# Substitutions in a minibinder against TsaE

The target is tRNA threonylcarbamoyladenosine biosynthesis protein TsaE, from unclassified Armatimonadota.

Target sequence: MVVDRYIASELEMVALGRDLAELLKAGDIVLLYGDLGAGKTTLVRGVMEGLGWEGAVRSPTFNLMQVYPTRVPVVHADLYRVASAAGIGLEEYFDDHLVLIEWPDRLGGWWKLIFVGKLM

Starting minibinder: MEKEKYESKDGKEIAEDYEYLLKYLFKKDNTIVVFIFRTDDKPNIVIVIDKDKDGKGKYTVTIYEIKDKKELKEIIKELKQ

In silico complex, binder last:
Amino acid sequence: MVVDRYIASELEMVALGRDLAELLKAGDIVLLYGDLGAGKTTLVRGVMEGLGWEGAVRSPTFNLMQVYPTRVPVVHADLYRVASAAGIGLEEYFDDHLVLIEWPDRLGGWWKLIFVGKLM
Amino acid sequence: MEKEKYESKDGKEIAEDYEYLLKYLFKKDNTIVVFIFRTDDKPNIVIVIDKDKDGKGKYTVTIYEIKDKKELKEIIKELKQ
């Protein structure tokens, strides 16, 4: 199904994120592809607002991941700076958290991280 | 619970099809592509956010719901044309 929607501002990107949050729950995995400045983190902010987070939302580029104790618990990961996601412990969150991943090209073998866990 | 869903071969094939789909969806520097893999037998969601091609400085959002491997392959076929 195709639904067209115009996004003219940062506020409208946030609104899209809030709408998406209504569909998302623990165990879901979100991969965000796009260049710097495209709006990925703005969309994530909208999702976090939709889940009731009132604080700042910034990409965790240097810390690799940020955990949020929202009504649906969230891990927000940014893989821009890593060659591989192996060994950073992201997979421990897939069962009990909504996982939002920016720059997912760096997952390497990501089908194991996502589809094996999801098929459980 | 379907135990066939745990086989790594199936997961690898599905991931390869999504990576192939990404090739046709991710067009320009301004595009955001979002893959949403959902639990509980709910369809996966693909969101494409493109810069408005009519020059108005807006983004167009296209949303796909993908129930299974067959629908994924059908979307790929349509986009290849």

All structures and outcomes here are computed predictions, and none has been tested by experiment.

## The first helix and the paired strands

Round 1 makes p.Glu19Tyr in the binder's first helix, where the glutamate has no stable contact with the target. Predicted affinity decreases, and the starting design remains the parent sequence. The tyrosine lies against target Gly108, Trp111 and Lys112, but binder Phe35 loses its packing with target Leu31 and Tyr33. The added bulk may disturb the neighbouring fit, and an acid may be better suited near the lysine.

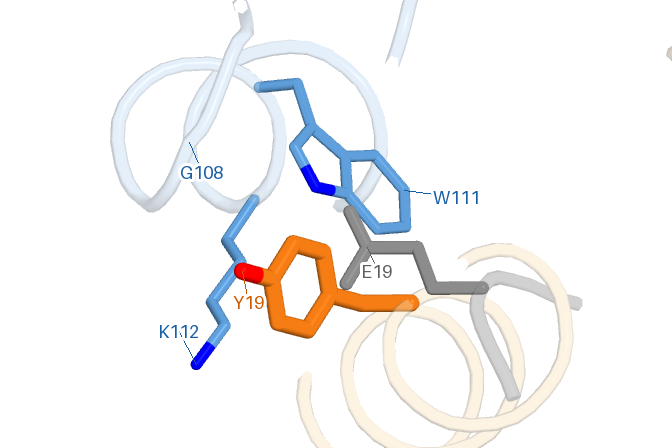
The p.Glu19Tyr site, old binder overlaid on the new pose, with the old side chain gray, the new one orange and target Gly108, Trp111 and Lys112 blue. The close-ups each come from a single predicted structure, whose polar contacts are dashed; only those that persist from model to model count as bonds in the text.

Round 2 combines p.Tyr6Glu, p.Asp29Glu and p.Thr39Lys in loops with p.Thr60Lys in the third strand. Binder Tyr6 and Thr60 only graze the target, Asp29 sits near the like charge of target Asp35, and Thr39 touches target Gly27 and hydrogen-bonds to target Asp28. The prediction is about level, so none is kept. Binder Lys60 gains a salt bridge to target Asp4, while Lys39 keeps only the backbone bond to target Asp28 and binder Asp40 loses its bridge to target Lys25. Gains and losses may cancel.

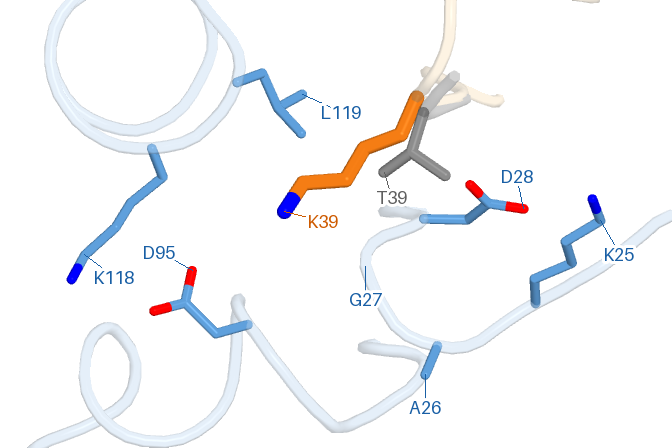
The p.Thr39Lys site, with target Lys25, Gly27 and Asp28 among its neighbours.

Round 3 tries p.Lys12Asn, replacing a first-helix lysine that rests on target Trp111. The variant is a poorer predicted binder. The pose shifts, the asparagine merely brushes target Val116, and binder Thr39 lets go of target Gly27 and Asp28. A short polar side chain probably offers too little nonpolar surface here.

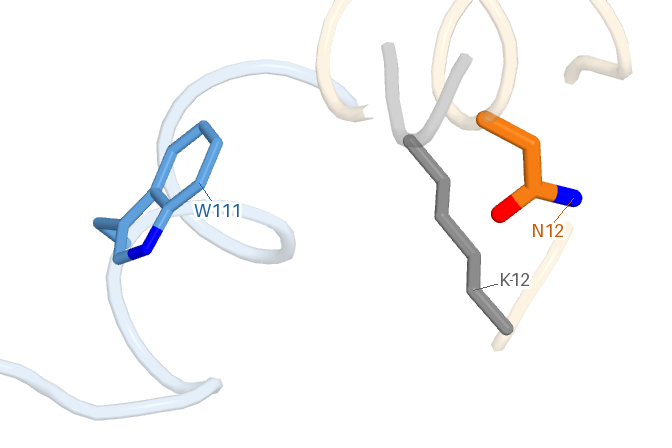
The p.Lys12Asn site beside target Trp111.

Round 4 makes p.Lys12Phe, p.Phe37Ile, p.Lys58Ile and p.Tyr59Leu. Binder Lys12 touches target Trp111, and first-strand Phe37 pairs its backbone with target Ile29 while contacting target Leu31, Phe115 and Lys118. Binder Lys58 lies on target Tyr6, and third-strand Tyr59 pairs with target Ile7. Predicted affinity increases, and this design becomes the parent sequence.

Binder Phe12 now meets target Lys112, Leu113 and Val116, Ile37 gives up only target Leu31, and Ile58 and Leu59 keep their predecessors' partners. Binder Glu19 and Phe35 reach target Trp111, and Phe35 also reaches target Phe115. A closer hydrophobic fit against this target helix is plausible, though no substitution can be credited alone.

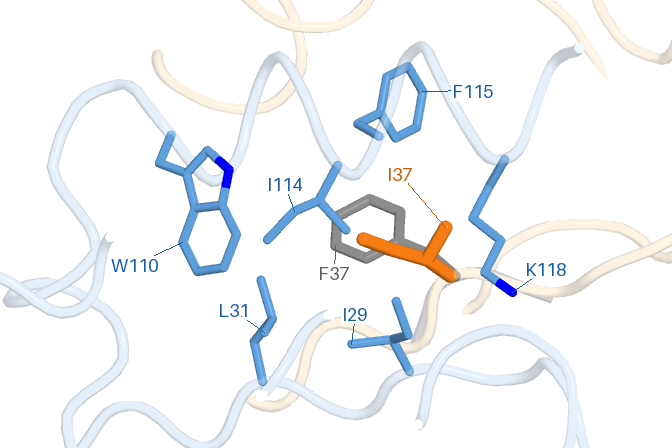
The p.Phe37Ile site among target Ile29, Leu31, Phe115 and Lys118.

Round 5 brings together p.Tyr18Arg, p.Asp29Glu, p.Phe35Leu and p.Tyr64Met. Binder Tyr18 leans on target Phe115, and Phe35 on target Leu31, Trp111 and Phe115, while Asp29 and Tyr64 make only glancing contact. The variant comes out behind in the prediction. In its shifted pose, Arg18, Glu29 and Met64 have no lasting partner, and Leu35 retains only target Leu31. Lost aromatic packing is a likely cost.

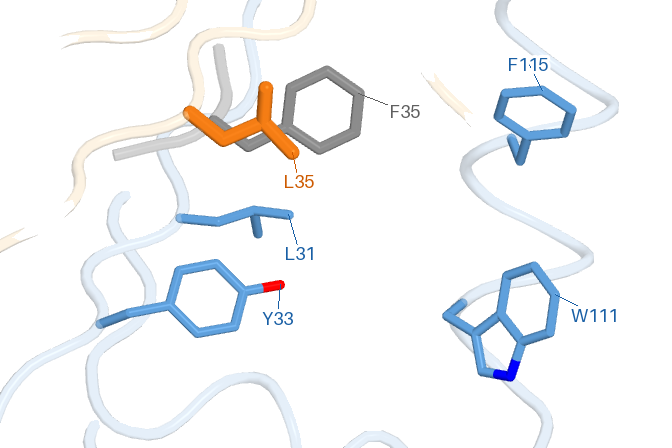
The p.Phe35Leu site with target Leu31, Tyr33, Trp111 and Phe115.

## The first strand and its surroundings

Round 6 tests p.Arg38Tyr in the loop after the first strand. The arginine forms a salt bridge with target Asp28 and a hydrogen bond to the backbone of target Leu23. Predicted affinity decreases sharply. The binder adopts another pose, in which the tyrosine finds no consistent partner. This suggests that arginine anchors the loop through a charge pairing that a neutral ring cannot supply.

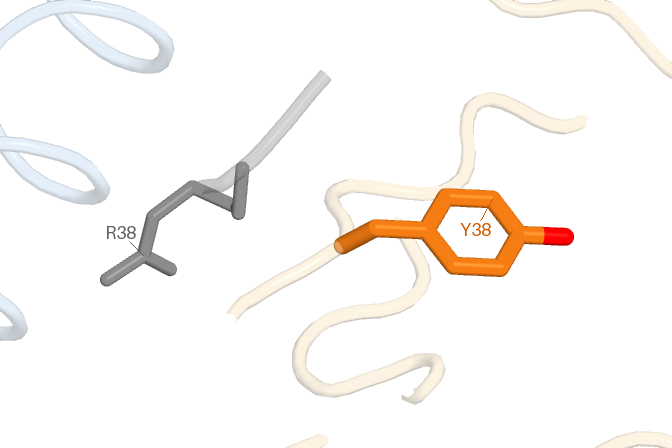
The p.Arg38Tyr site, old binder overlaid on the new pose, with no target residue near enough to draw.

Round 7 introduces p.Tyr18His, p.Leu22Val, p.Arg38Gln and p.Leu59Arg. The old residues engage, respectively, target Phe115, Tyr33, Leu23 with Asp28, and Ile7. The result is far inferior by the score. The binder cannot be placed reliably, so there are no new contacts to interpret. Removing the salt bridge while altering several packing residues may be too disruptive.

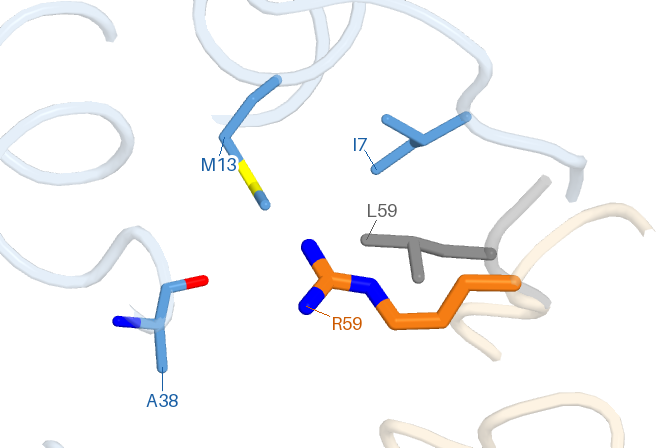
The p.Leu59Arg variant laid onto the earlier pose, near target Ile7, Met13 and Ala38.

Round 8 makes p.Leu22Tyr, at a first-helix leucine that sits against target Tyr33. This is a poorer predicted binder. The tyrosine keeps that partner, and binder Ile14 gains target Leu119, but packing is lost between binder Glu19 and target Lys112 and between binder Phe35 and target Trp111. The larger ring may nudge the helix out of place.

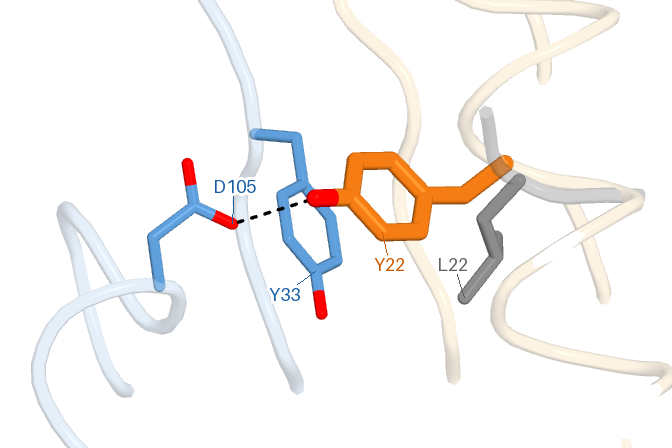
The p.Leu22Tyr site with target Tyr33 and Asp105.

Round 9 combines p.Glu4Arg, p.Glu19Asp, p.Ile32Val and p.Val33Ser. Binder Glu4 has no regular partner, whereas Glu19 now touches target Trp111 and forms a salt bridge with target Lys112. In the first strand, Ile32 covers target Ala38, Gly39 and Lys40, and Val33 pairs its backbone with target Tyr33. The variant comes out far behind in the prediction, and its placement is uncertain. A shorter acid might miss the lysine and serine might weaken the strand, but the effects cannot be separated.

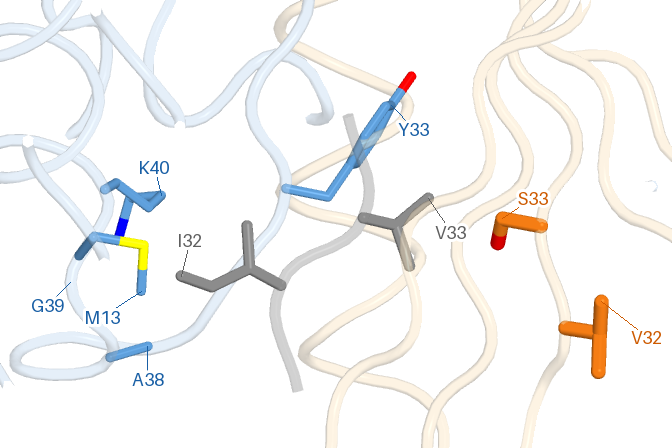
The p.Ile32Val and p.Val33Ser sites laid onto the earlier pose, by target Tyr33, Ala38, Gly39 and Lys40.

Round 10 applies p.Ile14Gln, p.Glu16Lys, p.Asp40Asn and p.Leu59His. Binder Ile14, Glu16 and Leu59 lie against target Phe115, Lys112 and Ile7, respectively, and Asp40 forms a salt bridge with target Lys25. Predicted affinity decreases. All these side-chain contacts disappear, although His59 keeps its backbone pairing and the third strand gains bonds to target Val3 and Asp4. The new bonds apparently do not repay the losses.

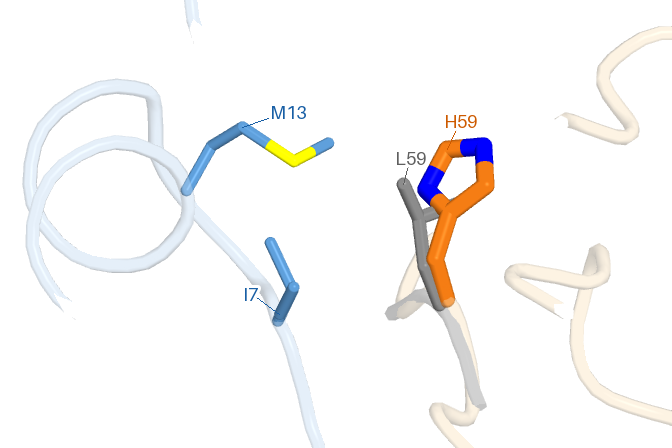
The p.Leu59His site with target Ile7 and Met13.

## The two ends of the first strand

Round 11 tries p.Asp29His in the loop before the strand, where the aspartate just reaches target Asp35. Predicted affinity is essentially unchanged, and the parent sequence stays. The histidine makes no persistent contact, so the like charges were probably costing little.

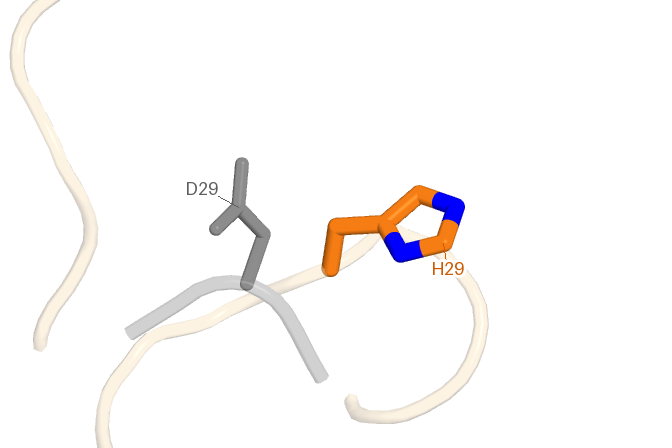
The p.Asp29His site, old binder overlaid on the new pose, with no target residue in drawing range.

Round 12 makes p.Asn30Pro in the same loop, at an asparagine with no stable hold on the target. The variant is a better predicted binder and becomes the parent sequence. Proline has no stable target contact either. Binder Thr31 gains target Ala38, while binder Phe26 and Ile49 lose target Gly34 and Leu16, respectively. These contacts do not clearly explain the gain; proline may stiffen the loop in a useful shape.

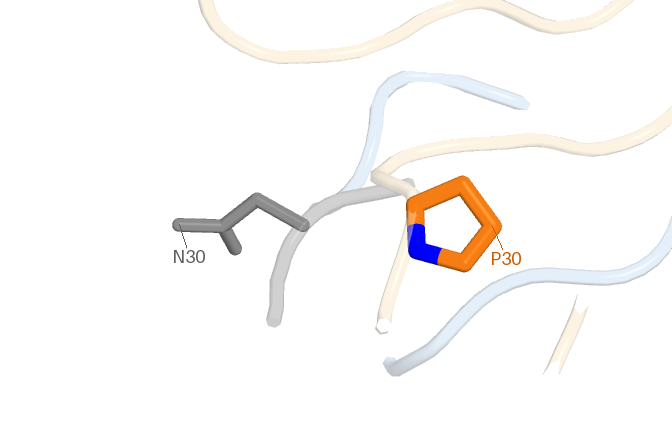
The p.Asn30Pro site, old binder overlaid on the new pose, with no target residue close enough to show.

Round 13 places p.Asp40Pro in the loop after the strand, where the aspartate has no lasting contact in the new parent sequence. The design is far inferior by the score. Proline touches target Gly27, but the pose shifts and binder Thr31 and Ile32 lose target Ala38. Here its restricted backbone may force an unsuitable turn.

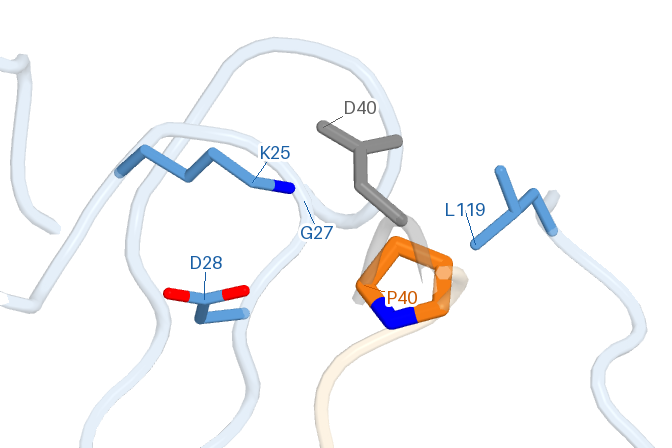
The p.Asp40Pro site, old binder overlaid on the new pose, near target Lys25, Gly27, Asp28 and Leu119.

Round 14 combines p.Tyr18Trp, p.Glu19Gln, p.Ile32Asp and p.Leu79Phe. Binder Tyr18 contacts target Phe115, Glu19 meets target Trp111 and Lys112, Ile32 covers target Ala38 to Lys40, and second-helix Leu79 has no steady partner. Predicted affinity decreases greatly. Trp18 adds target Leu119 and Phe79 remains unengaged, but Gln19 loses the salt bridge to target Lys112. Binder Asp32 trades the old packing for contacts with target Asp35 and Leu36, including hydrogen bonds to their backbone. Repulsion from target Asp35 may contribute, as may the loss of binder Arg38's salt bridge.

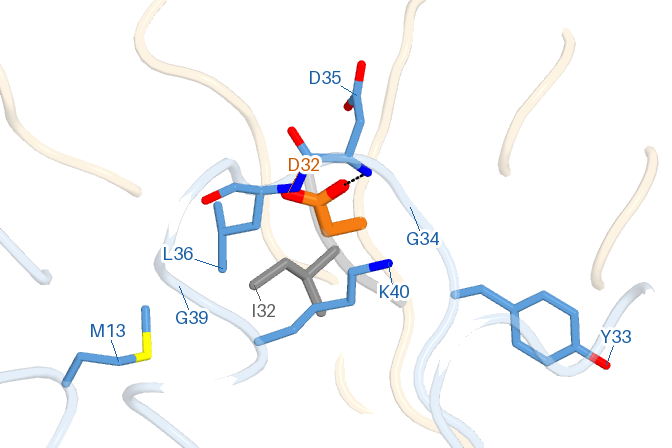
The p.Ile32Asp site among target Asp35, Leu36, Gly39 and Lys40.

Round 15 applies p.Arg38Tyr to the current parent sequence, whose arginine still holds target Leu23 and Asp28. It is again a much poorer predicted binder. The tyrosine pairs with target Ile29 and touches target Leu31, while binder Val34 pairs with target Tyr33, suggesting that the strand slips by one residue. Arginine may help to set that alignment.

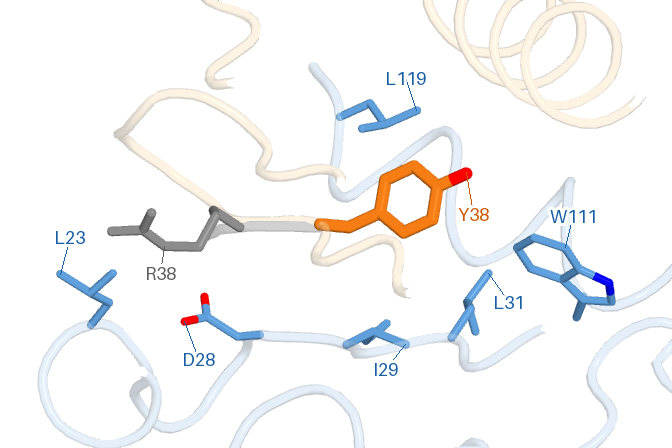
The p.Arg38Tyr site with target Leu23, Asp28, Ile29 and Leu31.

## Side chains on the third and first strands

Round 16 tests p.Thr60Lys alone, replacing a third-strand threonine that rests on target Tyr6. The two designs are about equal by the score, and the parent sequence is retained. Lysine touches target Val3 and Tyr6 without the salt bridge of round 2, so the position seems to accept either residue.

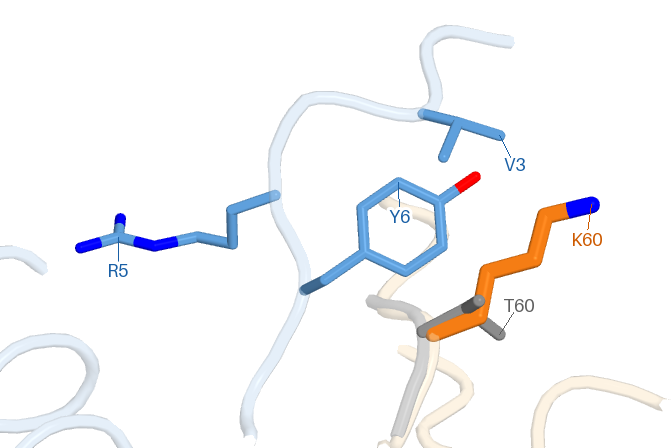
The p.Thr60Lys site with target Val3, Arg5 and Tyr6.

Round 17 isolates p.Ile32Val, shortening the side chain over target Ala38, Gly39 and Lys40. Predicted affinity holds about steady, and the substitution is not adopted. Valine keeps only target Ala38, which appears to suffice. On its own, this change is therefore unlikely to explain round 9.

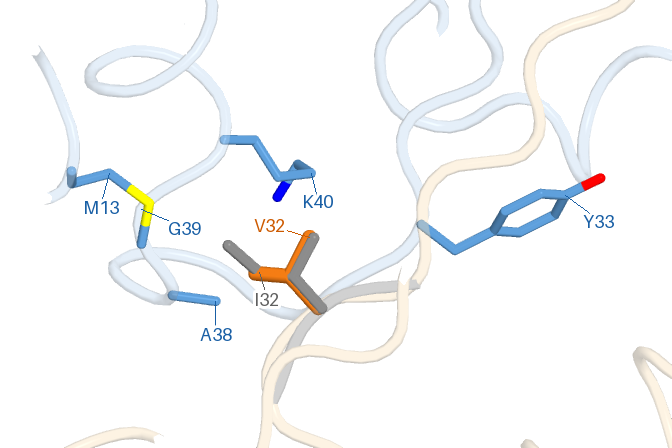
The p.Ile32Val site with target Tyr33, Ala38, Gly39 and Lys40.

## The whole interface

The best design is that of round 12, carrying p.Lys12Phe, p.Asn30Pro, p.Phe37Ile, p.Lys58Ile and p.Tyr59Leu. It comes out ahead of the start in the prediction, with a confidently modelled interface.

Final sequence: MEKEKYESKDGFEIAEDYEYLLKYLFKKDPTIVVFIIRTDDKPNIVIVIDKDKDGKGILTVTIYEIKDKKELKEIIKELKQ

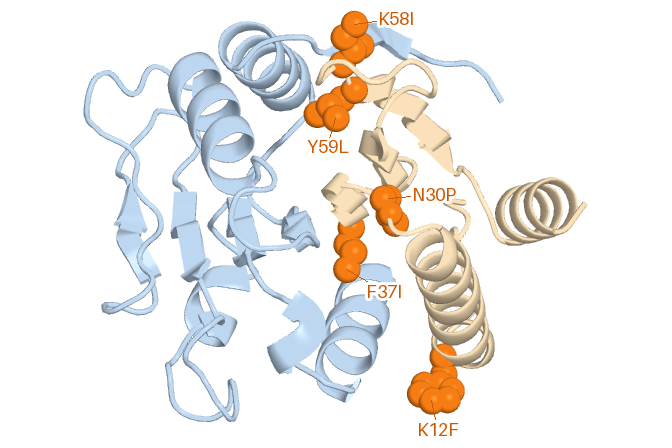
The final complex, target pale blue and binder pale orange, with side chains that differ from the start as orange spheres.

The predictions favor a binder that pairs with two target strands. Binder Val33, Phe35 and Ile37 bond through their backbones to target Tyr33, Leu31 and Ile29, while binder Leu59 and Val61 pair along target Asp4 to Ile7. Around target Trp111, Lys112 and Phe115, the favored surface is largely nonpolar, with aromatic residues at binder positions 12, 18 and 35 and isoleucines at 14 and 37, although most of this evidence comes from grouped substitutions.

Arginine at binder position 38, facing target Asp28, is the clearest predicted preference. The predictions also favor glutamate at 19 near target Lys112, leucine over tyrosine at 22, isoleucine or valine at 32, and proline at 30. Positions 29 and 60 tolerate the changes tried alone. Tyrosine at 19 or 38, asparagine at 12 and proline at 40 each lower predicted affinity, and grouped results caution, less firmly, against aspartate at 32, serine at 33 and histidine or arginine at 59.